# Nanobody replacements against a putative pterin-4-alpha-carbinolamine dehydratase

The target is a putative pterin-4-alpha-carbinolamine dehydratase from Ephemeroptericola cinctiostellae.

Target sequence: MVDVSDELKNSVECLSGWDHDVLFSMIHKTFVFKNFNQAFGFMTRVALYAEQVNHHPDWRNAWNTVHVILTTVDVGGLTIKDVAMAEFMDGVHSQIQAF

Starting nanobody, numbered sequentially along the chain: DVQLQASGGGSVQAGGSLRLSCVASQNIADFLVMGWYRQVPGSQRERVALIMLRGTYYAGSVEGRFTISRDNAKNSIYLQMNNLKPEDSAVYYCRALRGKGYWGQGTQVTVSS

Computed backbone of the complex, before any changes:
């Protein structure tokens, strides 16, 4: 059986721009966009994914900025769902910045 | 650069109540998460309660008895501790996340049987 803890740790360390707070057992990142339309579009795309995977971020938006916290509360820490969400958010962010 | 000051500890009999306060030097509306930890001598600090933008979370051993809250106007979070038990005796620390984690000084809670 693969050691999920080691794979999770490696996946978290490979995330670019995410800060890992070990004591709170969460990762967090701030996304800044050109304008509100881009920030809201980012959140809308992520929200659809969040419903599909039944895993939701703790986040807030002010104008062009989105502040994100990811953790799996029922587990009391990080899971692969948090890493997958972080990767999805990074992908959406990159797609928006490419245009 | 963020300073946290915890207070409100003391001695009470089992079944009693205490309210801990943690005052921040910075506007707490900007913090992503704040919380309370406790430590018994010889053990690691354990998480007691968190308050996040989305909601609050508690350790199983305190759920239903402790309530974390925040007052942005006073730059403070609180821990209301009811129906205290001897096993709740510990040094309590507040912690906050704003880019990195910050600790407050501890406040002693002692619950006698």
């Amino acid at each position: 059986m693969v050691d999920v803890s080691d794979e999770l740790k490696n996946s978290v360390e490979c995330l670019s721009g995410w800060d890992h707070d070990v004591l709170f057992s969460m990762i967090h990142k701030t996304f800044v966009f050109k304008n509100f339309n881009q920030a809201f579009g980012f959140m809308t795309r992520v929200a659809l994914y969040a419903e599909q995977v039944n895993h939701h971020p703790d986040w807030r938006n002010a104008w062009n900025t989105v502040h994100v916290i990811l953790t799996t509360v029922d587990v009391g820490g990080l899971t692969i769902k948090d890493v997958a969400m972080a990767e999805f958010m990074d992908g959406v962010h990159s797609q928006i910045q490419a245009f | 650069d963020v300073q946290l000051q915890a207070s409100g500890g003391g001695s009470v009999q089992a079944g009693g109540s205490l309210r801990l306060s943690c005052v921040a030097s910075q506007n707490i509306a900007d913090f992503l998460v704040m919380g309370w930890y406790r430590q018994v001598p010889g053990s690691q600090r354990e998480r007691v309660a968190l308050i996040m933008l989305r909601g609050t979370y508690y350790a199983g051993s305190v759920e239903g008895r402790f309530t974390i809250s925040r007052d942005n106007a006073k730059n403070s979070i609180y821990l209301q501790m009811n129906n205290l038990k001897p096993e709740d005796s510990a040094v309590y620390y507040c912690r906050a996340l704003r880019g990195k984690g910050y600790w407050g000084q501890g406040t002693q809670v002692t619950v006698s049987s």

All structures and binding effects here are computed estimates that only experiments could confirm.

## 1. A29F and G55S

Are A29F in CDR1 and G55S in CDR2 predicted to strengthen or weaken the complex?

They strengthen it in the model. F29 keeps alanine's backbone hydrogen bond to target R60 and adds packing against that residue. Where glycine had no steady contact, S55 hydrogen-bonds to target D58 through both backbone and side chain, a natural role for a hydroxyl beside a carboxylate. Either replacement could explain the gain, and both enter the parent sequence.

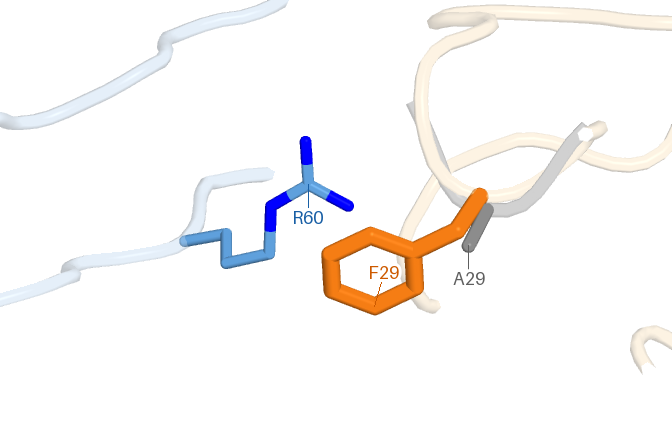
A29F beside target R60, with the old side chain gray, the new one orange and target residues blue. These views use one predicted model apiece and draw its polar contacts as dashes; only those that persist from model to model count as bonds in the text.

## 2. S55H and R95M

Would S55H in CDR2 with R95M in CDR3 make a better or a worse binder?

A far worse one is predicted, with no reliable placement on the target. In the parent sequence, S55 bonds to target D58, while R95 forms a salt bridge with target D21 and lies against L23 and F24. Methionine cannot supply that charge, and histidine may fit poorly in serine's place. Neither is kept.

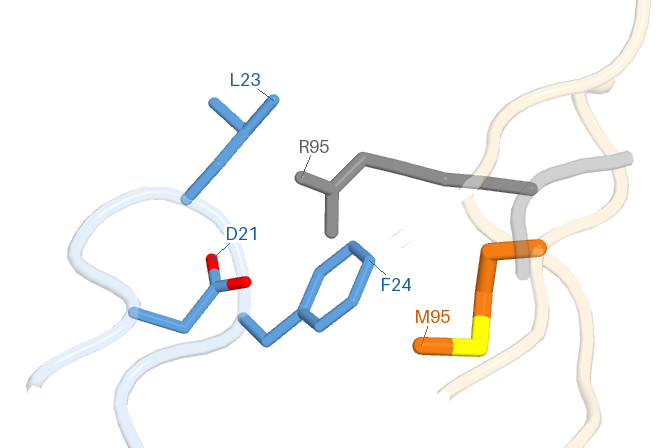
R95M with target D21, L23 and F24.

## 3. V33W and R95G

Can V33W in CDR1 with R95G be regarded as beneficial for engaging the target?

No, the pair is predicted to be highly detrimental and is dropped. Binder V33 rests against target F24 and M26, where tryptophan may be too bulky, and glycine removes the side chain that pairs with target D21. The model cannot dock this candidate convincingly, so both explanations are inferences.

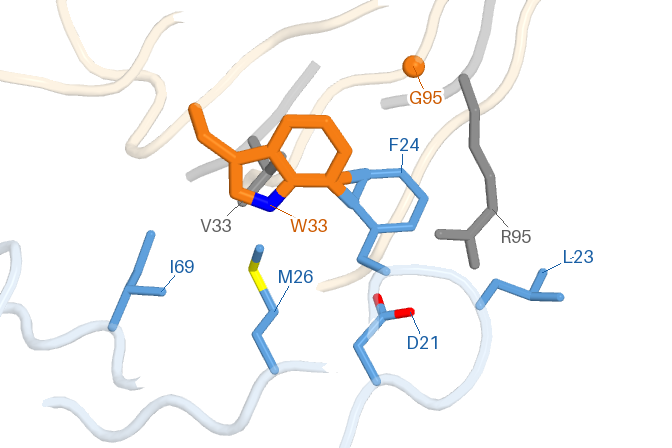
V33W and R95G with target D21, L23, F24, M26 and I69.

## 4. L32F and R54W

If L32F in CDR1 and R54W in CDR2 went in, would the complex be more or less stable?

Much less stable, by prediction, and its arrangement becomes uncertain. Binder L32 touches target H28 and I69, while binder R54 lies against target D58 and bonds to it through the backbone. Either larger ring might disturb this fit, but their effects cannot be separated. The parent sequence stands.

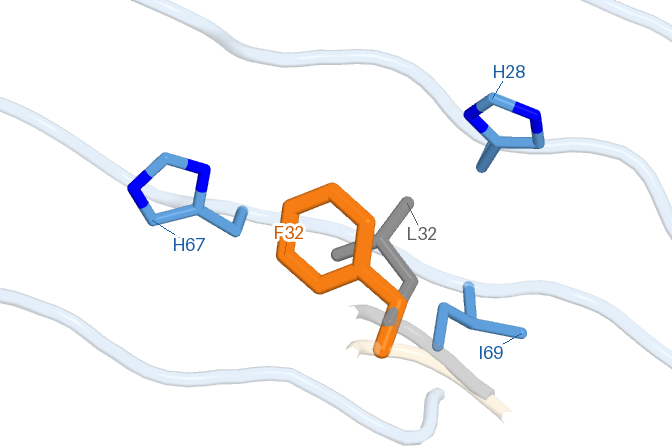
L32F near target H28, H67 and I69.

## 5. L53N and S55R

Do the CDR2 replacements L53N and S55R tend to improve or spoil binding?

They are predicted to spoil it, and no dependable binding geometry emerges. Binder L53 spreads across target D58, W59, R60 and I69, a surface that polar asparagine would probably cover less well. Arginine could attract target D58 but may be too long to reproduce serine's close hydrogen bonding. Both are set aside.

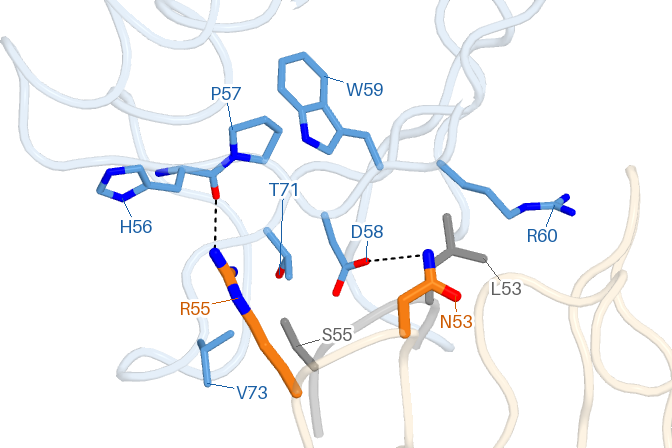
L53N and S55R near target H56, D58, W59 and R60.

## 6. V33A

Does V33A in CDR1 strengthen or weaken the modelled complex?

It strengthens it greatly. Alanine touches target F24 and M26 just as valine did. Elsewhere, binder L53 reaches target H67, while binder R47 loses a hydrogen bond to target S25 and binder L97 leaves target H28. These shifts hardly explain so large a gain, though a smaller side chain may let the surfaces settle together. A33 joins the parent sequence.

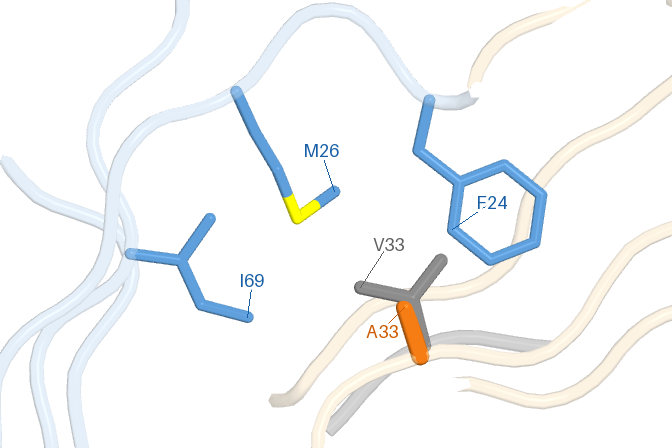
V33A beside target F24, M26 and I69.

## 7. G99K

Does G99K in CDR3 turn this into a better or a worse binder?

Neither; predicted binding stays comparable. Glycine has no steady target contact, and lysine only grazes target H28, so the added charge seems to find no useful partner. The parent sequence keeps G99.

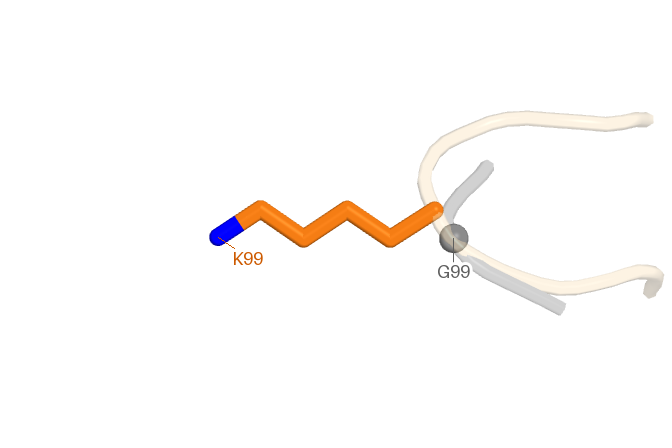
G99K, with no target residue close enough to be drawn.

## 8. M52R

Is M52R in CDR2 beneficial for engaging the target?

No, it is strongly detrimental in the prediction. Arginine retains methionine's contacts with target M26, I69 and T71 and adds a hydrogen bond to the backbone of target F24. However, binder R47 loses its own bond to that backbone, and binder Y37 loses its packing against F24. A charge probably suits this largely nonpolar patch poorly and may displace its neighbors. M52 stays.

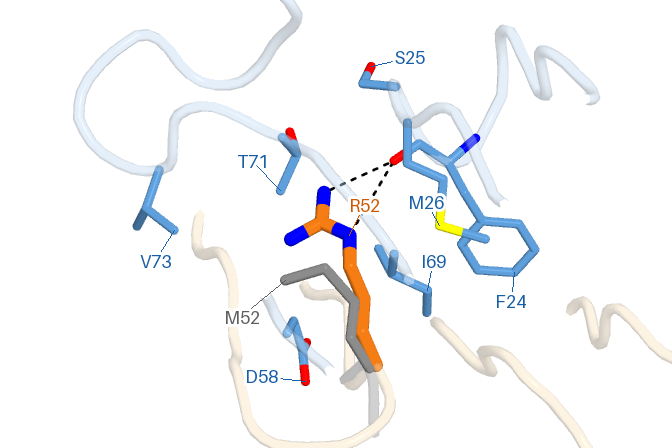
M52R among target F24, M26, I69 and T71.

## 9. Y57W and G99K

With Y57W in CDR2 and G99K in CDR3, would the complex be more or less stable?

More stable, according to the model. Tyrosine touches target G76, whereas the broader tryptophan ring covers both V73 and G76. Binder R47 also gains a hydrogen bond to the backbone of target L23. K99 makes no steady contact and was neutral alone, so W57 is the likely source of the gain. Both are carried forward.

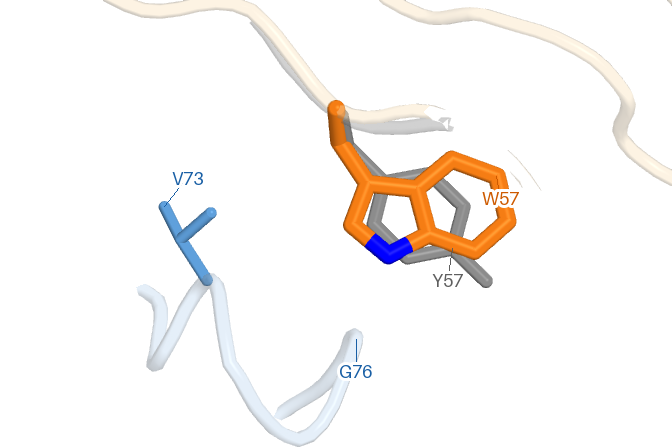
Y57W beside target V73 and G76.

## 10. R98K

Is R98K in CDR3 expected to improve or spoil binding?

It seems to do neither. The positive charge is preserved, and neither side chain makes steady contact with the target, so little change is unsurprising. The parent sequence retains R98.

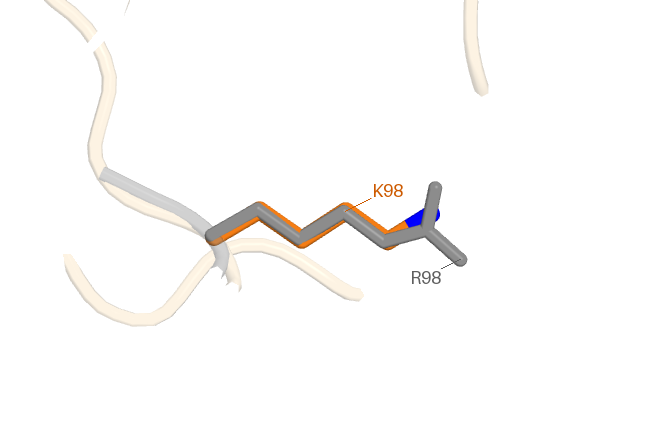
R98K, with no target residue near enough to show.

## 11. L50F and L53W

Do L50F and L53W, both in CDR2, strengthen or weaken the complex?

They are predicted to do neither. F50 adds target M26 to leucine's contact with F24. W53 covers the same target residues as leucine, D58, W59, R60, H67 and I69, but loses the backbone hydrogen bond to D58. Binder D30 gains a salt bridge with target R60. Gains and losses may cancel, and both leucines remain.

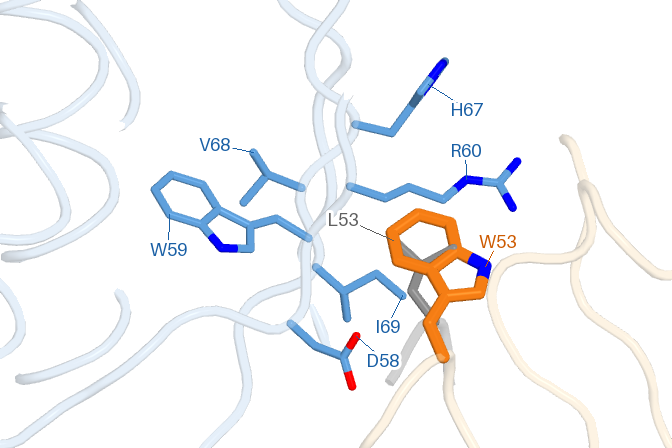
L53W against target D58, W59, R60, H67 and I69.

## 12. R54V

Would R54V in CDR2 give a better or a worse binder?

Neither; the computed result is comparable. Valine preserves the backbone hydrogen bond to target D58 and also nestles against that residue. This suggests that the main chain does the work here and that arginine's charge is dispensable. The replacement is not adopted.

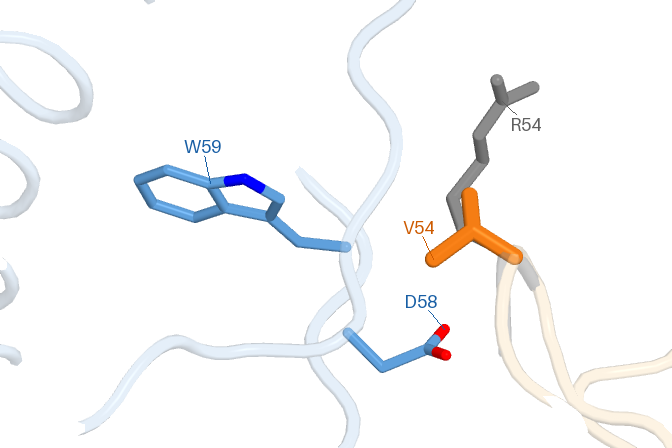
R54V near target D58 and W59.

## 13. F31M

Can F31M in CDR1 be counted as beneficial?

No, it is predicted to be inconsequential. Neither phenylalanine nor methionine contacts the target steadily, so exchanging these nonpolar side chains appears to leave the interface alone. F31 stays.

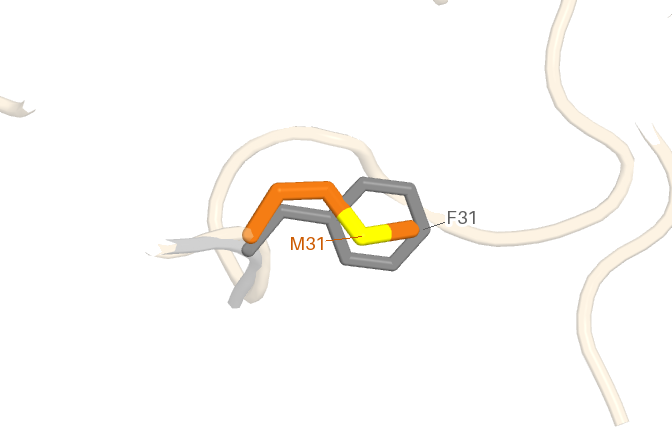
F31M, with no target residue within drawing range.

## 14. S55K and R95I

If S55K in CDR2 and R95I in CDR3 went in, would the complex be more or less stable?

Less stable, the model indicates. K55 touches target D58 and bonds to the backbone of target H56, but gives up serine's hydrogen bonds to D58. I95 still meets target F24 but loses the D21 salt bridge and the L23 contact. Binder Y37 and R47 also lose contacts with target F24. Either replacement could be responsible, and neither is kept.

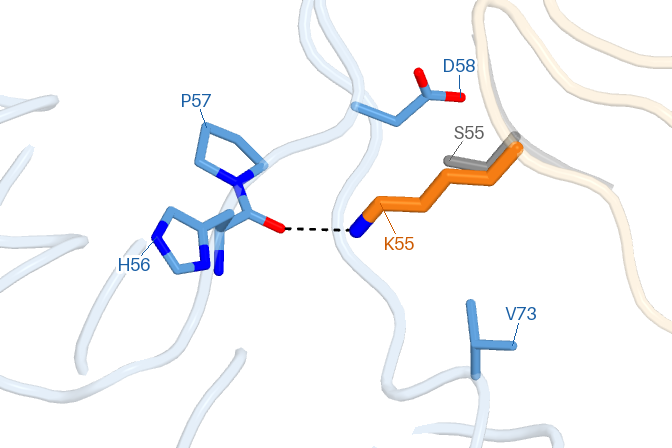
S55K near target H56, P57, D58 and V73.

## 15. R54K and R95K

Do R54K in CDR2 and R95K in CDR3 tend to improve or spoil binding?

They are predicted to spoil it severely, leaving no trustworthy docking arrangement. Both keep their charge, but lysine lacks the flat guanidinium group with which R95 can pair with target D21 beside L23 and F24. Because position 54 bonds to target D58 through its backbone and tolerates valine, R95K is the stronger suspect, though unproven. Both arginines stay.

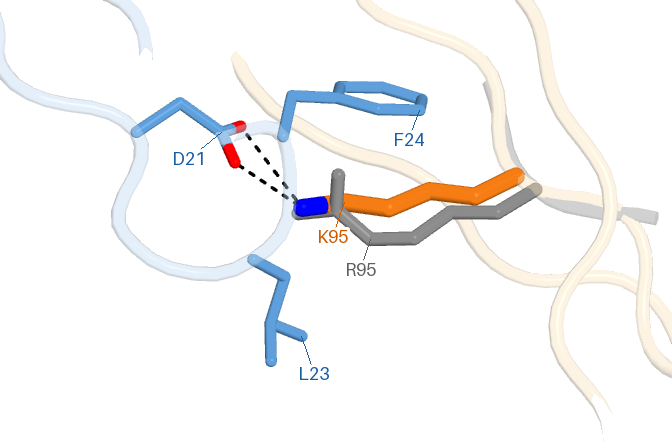
R95K beside target D21, L23 and F24.

## 16. L32H and M34F

Do the CDR1 replacements L32H and M34F strengthen or weaken the complex?

They weaken it in the prediction. H32 keeps leucine's contact with target H28 and adds I69, while F34, like methionine, only brushes target F24. The contacts do not explain the decline; a more polar residue at 32 or strain from the ring at 34 might. The parent sequence is unchanged.

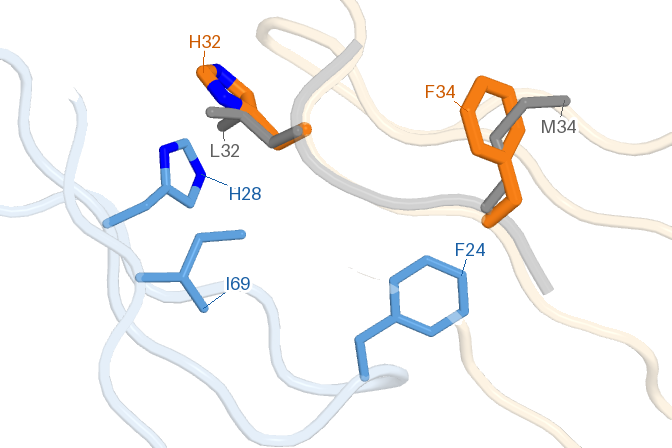
L32H and M34F with target F24, H28 and I69.

## 17. F29H and R95K

Does F29H in CDR1 with R95K in CDR3 make a better or a worse binder?

A much worse binder is predicted. H29 keeps the backbone hydrogen bond to target R60 but loses phenylalanine's packing there. K95 preserves the salt bridge with target D21 and the contacts with L23 and F24, while binder R47 loses its bond to the L23 backbone. Keeping the salt bridge is evidently not enough, although the loss cannot be assigned to one replacement. Both are dropped.

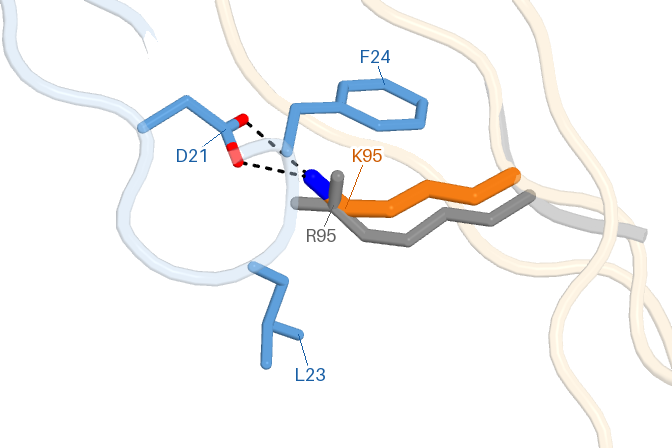
The R95K replacement with target D21, L23 and F24.

## 18. L50Q and L97I

Are L50Q in CDR2 and L97I in CDR3 beneficial for engaging the target?

No, together they are inconsequential in the model. Q50 stays against target F24 and adds a hydrogen bond to its backbone. I97 retains leucine's contacts with target D21 and F24 and reaches M26. Binder R47 loses its bond to the backbone of target L23, perhaps offsetting these additions. Neither enters the parent sequence.

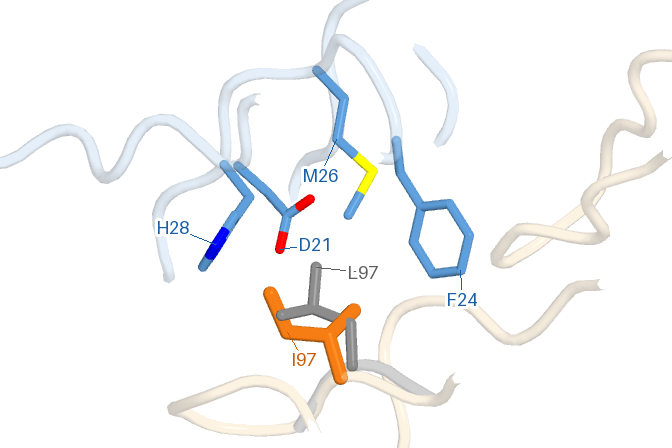
L97I near target D21, F24, M26 and H28.

## 19. F31Y and R54H

With F31Y in CDR1 and R54H in CDR2, would the complex be more or less stable?

About equally stable, by prediction. Y31, like phenylalanine, has no steady target contact. H54 keeps the backbone bond to target D58, lies against it and bonds to the backbone of target W59, while binder L53 loses touch with target H67. The new contacts bring no net benefit, so the parent sequence stands.

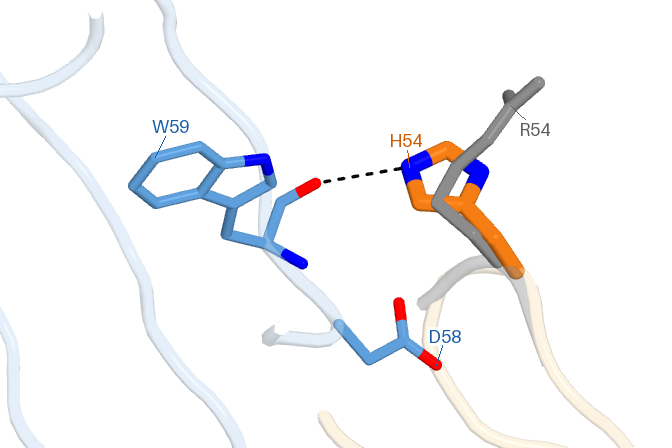
R54H beside target D58 and W59.

## The overall best design

The best design is candidate 9, carrying A29F, V33A, G55S, Y57W and G99K. It is predicted to bind far better than the starting nanobody, with a confidently modelled interface.

Its sequence: DVQLQASGGGSVQAGGSLRLSCVASQNIFDFLAMGWYRQVPGSQRERVALIMLRSTWYAGSVEGRFTISRDNAKNSIYLQMNNLKPEDSAVYYCRALRKKGYWGQGTQVTVSS

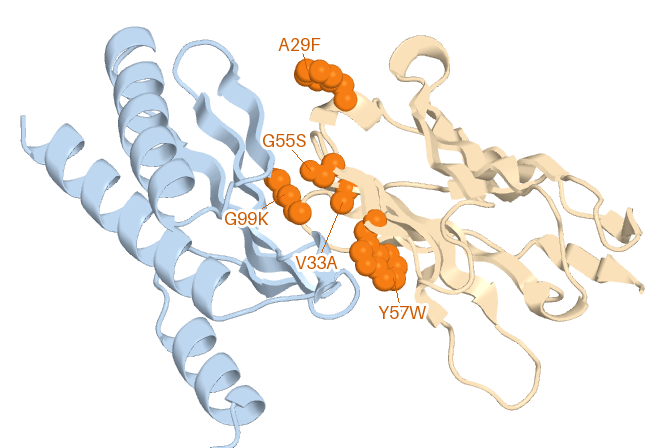
The final complex, with the target pale blue, the binder pale orange and side chains that differ from the start as orange spheres.

## What this target wants from a binder

Around target L23, F24 and M26, the predictions favor close nonpolar packing. Small alanine at binder position 33 gives the largest gain, and methionine at 52 is much preferred to arginine. Binder L50, L97 and W103 add cover, while framework Y37 and R47 hydrogen-bond to the target backbone.

Beside target D21, they favor keeping binder R95. Every candidate replacing it fares worse, even with lysine, though each also carries another replacement.

Along target D58 to R60, they favor serine at binder position 55 for hydrogen bonding, a nonpolar residue such as leucine at 53, and phenylalanine at 29. Position 54 contributes mainly its backbone. Target V73 and G76 suit a broad tryptophan ring at binder position 57.

The predictions argue against a positive charge at binder position 52 and, less certainly because the replacements come in pairs, against bulk at 33, rings at 32 and large residues at 55. The replacements tried at 31, 98 and 99 offer no evident gain, and extra contacts alone do not assure better predicted binding.